User: How can a minibinder cover a helical surface where greasy side chains lie among polar and charged ones? The target is YojE from Bacillaceae.

Target: MAGSFDEILEAYRQVWKNRPLLDKGKSPEEILKEAIMRELEDRNSHPRVRKSIPEKYLFATSRIIESDLSSSEKVVLIQLHIELASQLKNGTDAQG

Starting binder: MSREEFIFKINKFALPLFKTGNEEILEAFKKFNDVVADGKKGNEEYLEEMKNFLEAVKKVKSAEELDEIEAYKLSKLIKILEDEIEEVEKNQ

A model of the two together, with the target as the first chain:
């Protein structure tokens, strides 16, 4: 395993330093996945001007690549972004 | 397929590149991503940066110690990039 979700969440916090990730009884996995999905869905923007999931993914992976994280940390975070972006694209249609 | 969706498609095959930590390939990937992110870039700039990225991928594939799965992923990446280049050139 390429580290626990505690370690992966800490790596994420190093890259997204201005995003306070509150632990309100949620597991590190839940905290991390919700933060990534919120960013990929562009939830901070008005619904009519939200960027697409592929566009947000592009910005997120570029940011991870430029960071001081180890190569292993970069791979794990990028892989998680791929998995979650795929889920959101498919789940958005299913939510109907 | 949008250019952003194309980048998303190829990134699962590009993961071995990020593992290498090779600065040349990371720079080429970033430049290609930047052209896609800039909605004002035309097909000429898109093709140029995609070709630059393709050449960098080929260098990594030939120069780095890759396991069988990694080599397969980069071979797929090369094929996908070559097909997209051909498609974009055909539709000019």
């Amino acid at each position: 395993m390429a580290g626990s979700f505690d370690e992966i969440l800490e790596a994420y916090r190093q890259v997204w330093k201005n995003r306070p990730l509150l632990d309100k009884g949620k597991s590190p996995e839940e905290i991390l996945k919700e933060a990534i999905m919120r960013e990929l869905e562009d939830r901070n923007s008005h619904p009519r001007v939200r960027k697409s999931i592929p566009e947000k993914y592009l910005f997120a992976t570029s940011r991870i690549i430029e960071s001081d994280l180890s190569s292993s940390e970069k791979v794990v975070l990028i892989q998680l972004h791929i998995e979650l972006a795929s889920q959101l694209k498919n789940g958005t249609d299913a939510q109907g | 397929m949008s250019r952003e969706e194309f980048i998303f498609k190829i990134n699962k095959f590009a993961l071995p590149l990020f593992k290498t930590g090779n600065e040349e390939i990371l720079e080429a990937f970033k430049k290609f991503n930047d052209v896609v992110a800039d909605g004002k870039k035309g097909n000429e700039e898109y093709l140029e940066e995609m070709k630059n990225f393709l050449e960098a991928v080929k260098k990594v594939k030939s120069a780095e110690e890759l396991d069988e799965i990694e080599a397969y992923k980069l071979s797929k990446l090369i094929k996908i990039l070559e097909d997209e280049i051909e498609e974009v050139e055909k539709n000019q």

Advisor: It must bury nonpolar surface without stranding polar groups. All structures and binding changes here are computed from predicted interfaces, not measured.

User: Take the binder with isoleucine in place of Phe18, alanine in place of Phe29 and methionine in place of Lys30. Claim: it binds better. Agree or disagree?

Advisor: Disagree; predicted binding is worse. Neither version docks convincingly, so contacts cannot explain why. The start remains the working design.

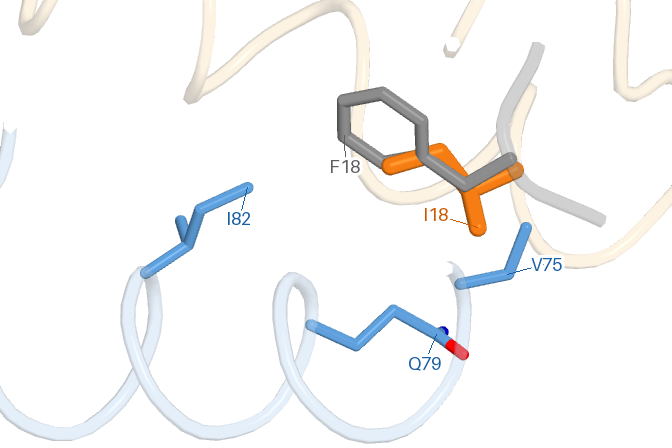
Isoleucine (orange) in place of Phe18 (gray, old binder overlaid on the new pose), with target Val75, Gln79 and Ile82 (blue). In every panel, a dashed line is a polar contact in that particular model; some don't hold up in repeat predictions, and the text doesn't count them.

User: Should valine in place of Phe8, tyrosine in place of Lys30 and methionine in place of Val36 be avoided?

Advisor: Together, yes; predicted binding drops. There is still no reliable pose to interpret.

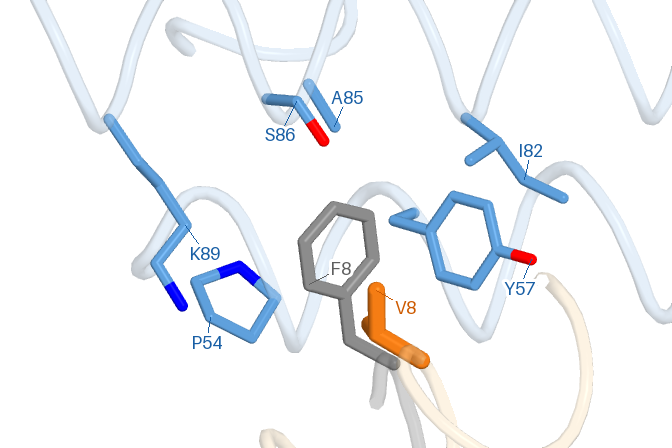
Valine in place of Phe8, with target Tyr57, Ile82 and Ala85.

User: Does tyrosine in place of Ala37, on helix 2, make a stronger binder?

Advisor: No, it is predicted to bind about as well. Its placement stays uncertain, and alanine remains.

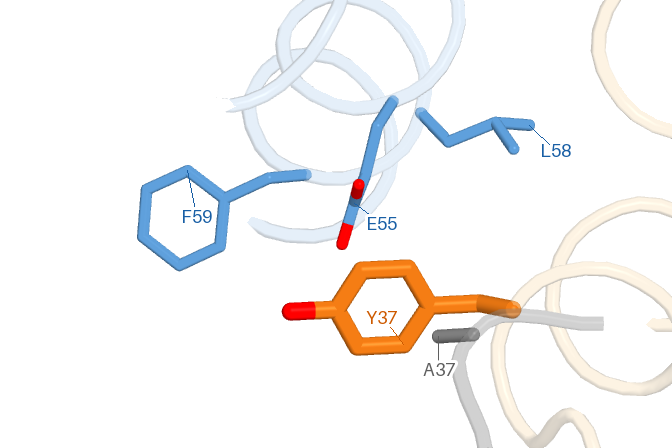
Tyrosine in place of Ala37, with target Glu55, Leu58 and Phe59.

User: Comment on whether lysine in place of Ala37 favours binding.

Advisor: It greatly favours predicted binding and enters the working design. The binder now has a defined pose, with Lys37 against target Leu58, Phe59 and Ser62. Lysine's flexible stem probably covers these while its charge stays solvated, a fit that short alanine and rigid tyrosine may lack.

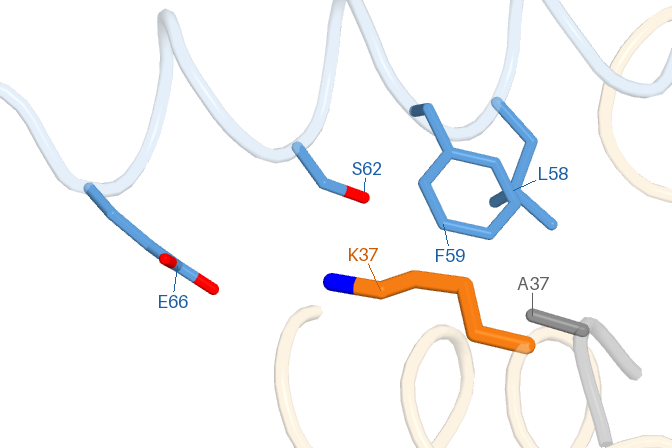
Lysine in place of Ala37, with target Leu58, Phe59, Ser62 and Glu66.

User: Binder Asn11 hydrogen-bonds to target Tyr57 and touches Ile82; binder Leu26 grazes target Ile65. Claim: aspartate in place of Asn11 with tyrosine in place of Leu26 binds better. Agree?

Advisor: Agree, predicted binding improves, and both are kept. Asp11 preserves the old contacts, while Tyr26 rests on target Ile65 and Lys74. The ring's reach may explain the gain, though neither mutation is isolated.

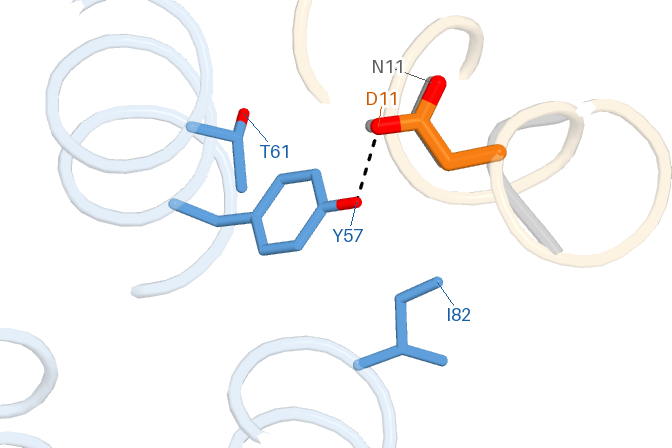
Aspartate in place of Asn11, with target Tyr57, Thr61 and Ile82.

User: Binder Glu4 meets target Pro54 and Glu55, and the binder's loop residue Gly21 brushes target Ser71. Should valine in place of Glu4, leucine in place of Gly21 and lysine in place of Tyr26 be avoided?

Advisor: As a set, yes; predicted binding drops sharply. Val4 keeps its neighbours, but Leu21 and Lys26 make no lasting contact. Binder Asp11 and Leu15 also lose target Ile82 and Gln79, respectively. Removing the ring plausibly contributes.

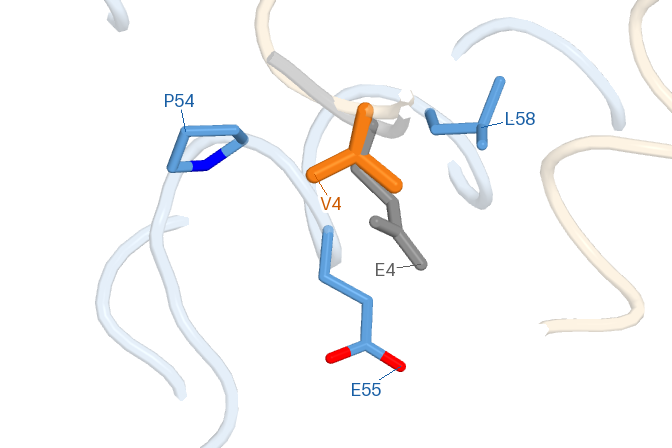
Valine in place of Glu4, with target Pro54, Glu55 and Leu58.

User: Binder Asn33 touches target Leu58 and hydrogen-bonds to Ser62; binder Glu23 and Lys76 lack stable target contacts. Is binding stronger with lysine in place of Glu23, glutamine in place of Asn33 and isoleucine in place of Lys76?

Advisor: Yes, it is predicted to be stronger, and all three carry forward. Only Gln33 engages the target, lying against Leu58 and Ser62 and hydrogen-bonding to Thr61. Target Glu66 switches its salt bridge from binder Lys37 to Lys30, and Lys37 gains a hydrogen bond to target Ser62. This rearranged network may explain the improvement.

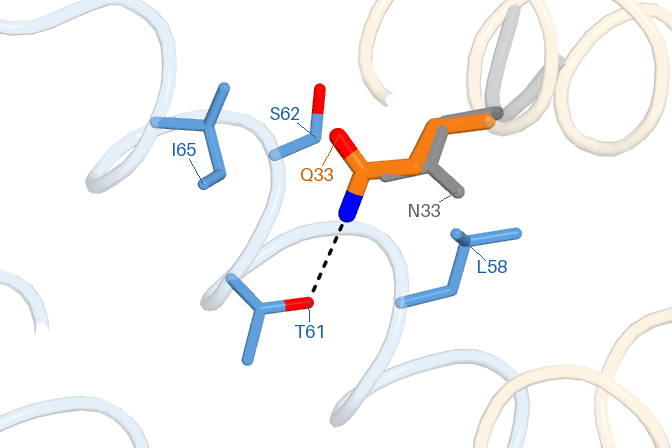
Glutamine in place of Asn33, with target Leu58, Thr61 and Ser62.

User: Binder Asp11 contacts target Tyr57 and Ile82. Does tyrosine in place of Asp11 favour or disfavour binding?

Advisor: It strongly disfavours predicted binding. Tyr11 adds target Ile78 and hydrogen-bonds to Thr61 instead of Tyr57, and binder Lys37 regains target Glu66. However, binder Glu5 loses its salt bridge to target Lys89, and binder Phe8 leaves target Ile82 and Ser86. The bulky ring may lever helix 1 away.

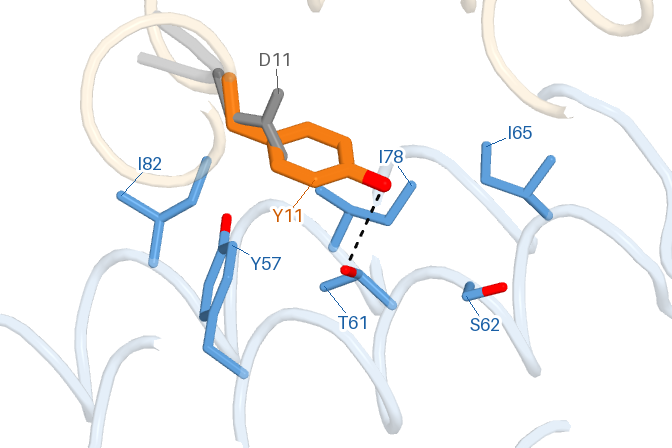
Tyrosine in place of Asp11, with target Tyr57, Thr61, Ile78 and Ile82.

User: Binder Ile7 leans on target Leu58. Claim: leucine in place of Ile7 is better. Agree or disagree?

Advisor: Disagree; predicted binding is about equal, so isoleucine stays. Leucine meets the same residue, suggesting that either greasy shape serves.

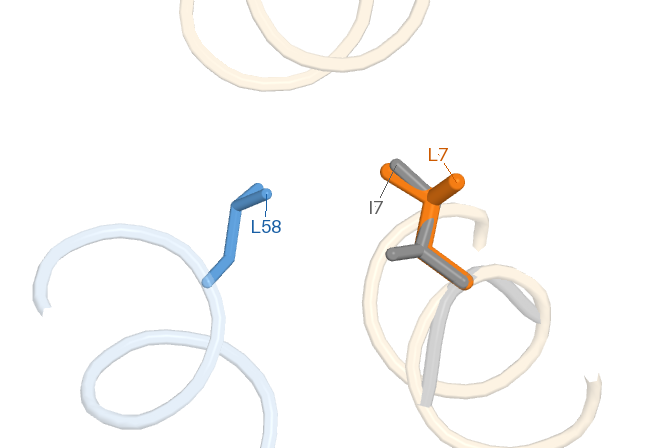
Leucine in place of Ile7, with target Leu58.

User: Binder Phe8 nestles among target Tyr57, Ile82, Ala85, Ser86 and Lys89; binder Val36 and Lys37 share target Leu58. Should leucine in place of Phe8, aspartate in place of Val36 and serine in place of Lys37 be avoided?

Advisor: In combination, yes; predicted binding falls steeply, and no dependable pose remains. Shrinking two packing side chains while putting charge beside a leucine probably undermines both helices' grip.

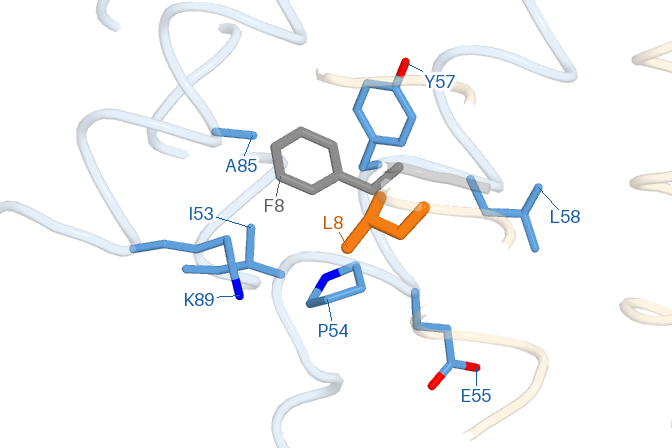
Leucine in place of Phe8, overlaid on the earlier pose, with target Tyr57, Ala85 and Lys89.

User: Binder Leu15 sits against target Ile78, Gln79 and Ile82. Does phenylalanine in place of Leu15 make a stronger binder?

Advisor: No, it is predicted to be weaker. Phe15 touches target Val75 and Gln79 but neither isoleucine. Binder Phe8 and Tyr26 also lose target Ile82 and Lys74, respectively, so the ring seems to fit poorly.

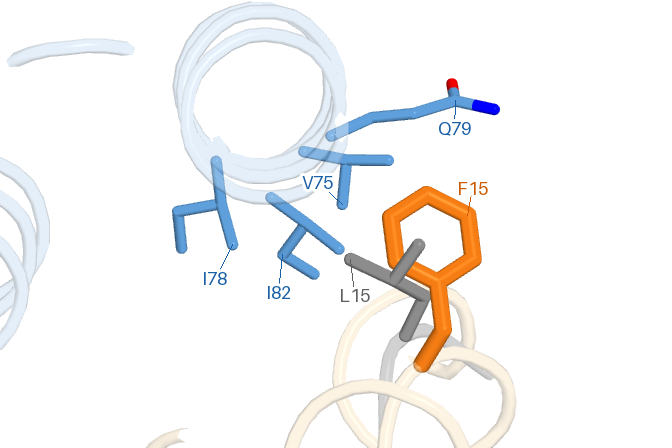
Phenylalanine in place of Leu15, with target Val75, Ile78, Gln79 and Ile82.

User: At those same packing positions, comment on leucine in place of Phe8, tyrosine in place of Leu15 and isoleucine in place of Tyr26.

Advisor: Together they heavily disfavour modelled binding. Leu8 retains only target Tyr57 and Ala85, and Ile26 skims target Ile65. Tyr15 meets target Val75 and hydrogen-bonds to Gln79, apparently too little to repay the lost packing.

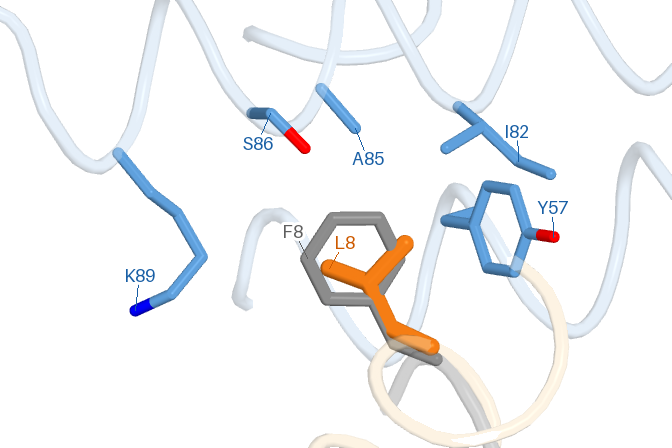
Leucine in place of Phe8, with target Tyr57, Ile82 and Ala85.

User: Binder Glu4 and Glu5 both touch target Pro54, and Glu5 pairs with target Lys89. Claim: alanine in place of Glu4 with tyrosine in place of Glu5 binds better. Agree?

Advisor: Disagree; predicted binding is far worse, and the docking becomes uncertain. The salt bridge may help fasten this end of helix 1, though either mutation could be responsible.

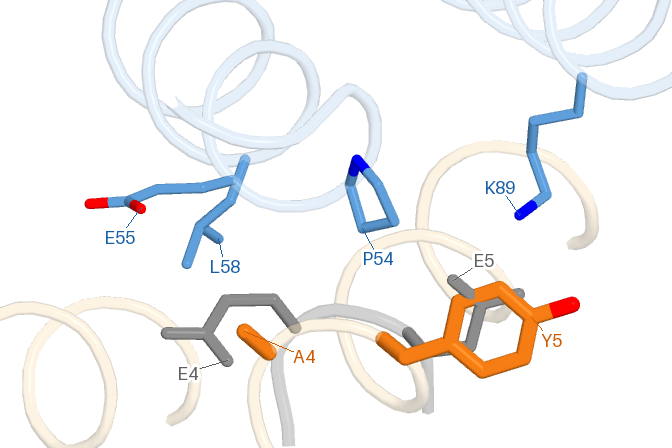
Alanine in place of Glu4 and tyrosine in place of Glu5, overlaid on the earlier pose, with target Pro54, Glu55 and Lys89.

User: Binder Gln33 hydrogen-bonds to target Thr61. Should leucine in place of Gln33 be avoided?

Advisor: Not necessarily; it is predicted to be neutral, and glutamine stays. Leucine covers target Leu58, Thr61 and Ser62, so nonpolar packing may offset the missing bond.

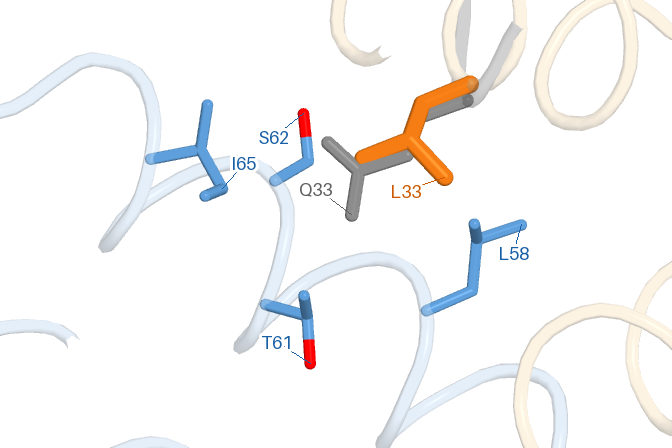
Leucine in place of Gln33, with target Leu58, Thr61 and Ser62.

User: Binder Tyr26 and Phe29 both cover target Ile65. Is a design stronger with asparagine in place of Tyr26, isoleucine in place of Phe29 and tyrosine in place of Gln33?

Advisor: No, its computed binding is weaker. Tyr33 reaches target Leu58, Ser62 and Ile65, but Asn26 disengages, Ile29 hardly reaches Ile65, and binder Lys19 loses target Val75. The new ring apparently cannot replace those removed.

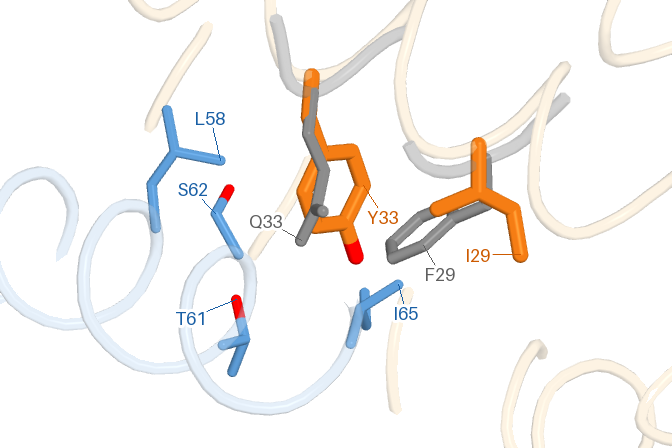
Tyrosine in place of Gln33 and isoleucine in place of Phe29, with target Leu58, Ser62 and Ile65.

User: Binder Leu15 and Lys19 cover the target's Val75 to Ile82 stretch, while binder Asp34 lies near like-charged target Glu66. Do alanine in place of Leu15, arginine in place of Lys19 and isoleucine in place of Asp34 favour binding?

Advisor: They strongly disfavour predicted binding. Ala15 keeps only target Gln79, Arg19 just grazes target Val75, and Ile34 has no stable partner. The salt bridges from binder Glu5 and Lys30 also vanish. These losses probably outweigh any relief of repulsion.

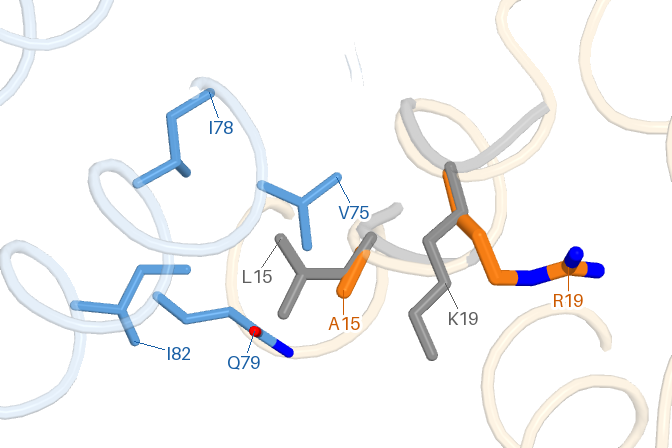
Alanine in place of Leu15 and arginine in place of Lys19, with target Val75, Ile78, Gln79 and Ile82.

User: Which design is best overall?

Advisor: The working design, carrying Asp11, Lys23, Tyr26, Gln33, Lys37 and Ile76, has a confidently modelled interface and far better predicted binding than the start.

Its sequence: MSREEFIFKIDKFALPLFKTGNKEIYEAFKKFQDVVKDGKKGNEEYLEEMKNFLEAVKKVKSAEELDEIEAYKLSILIKILEDEIEEVEKNQ

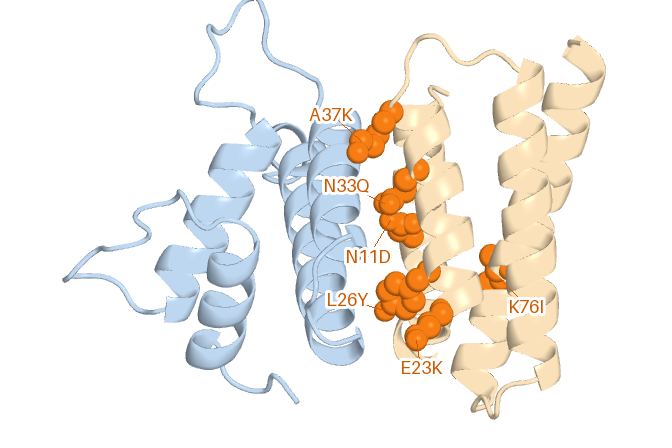
The whole complex, with the target pale blue, the binder pale orange and mutated side chains as orange spheres.

User: What does this target want from a binder?

Advisor: The predictions favour a nonpolar core edged by salt bridges. On binder helix 1, that means aromatic Phe8 and a small hydrogen-bonding residue at 11 against target Tyr57 and Ile82, with aliphatic Leu15 over target Ile78. Binder rings at 18, 26 and 29 surround target Ile65. On helix 2, glutamine or leucine at 33 and lysine at 37, the clearest single gain, cover target Leu58 and Ser62. Binder Glu5 and Lys30 pair with target Lys89 and Glu66, respectively.

The predictions discourage bulky rings at binder positions 11 and 15, and combinations that strip away core packing or those charge pairs.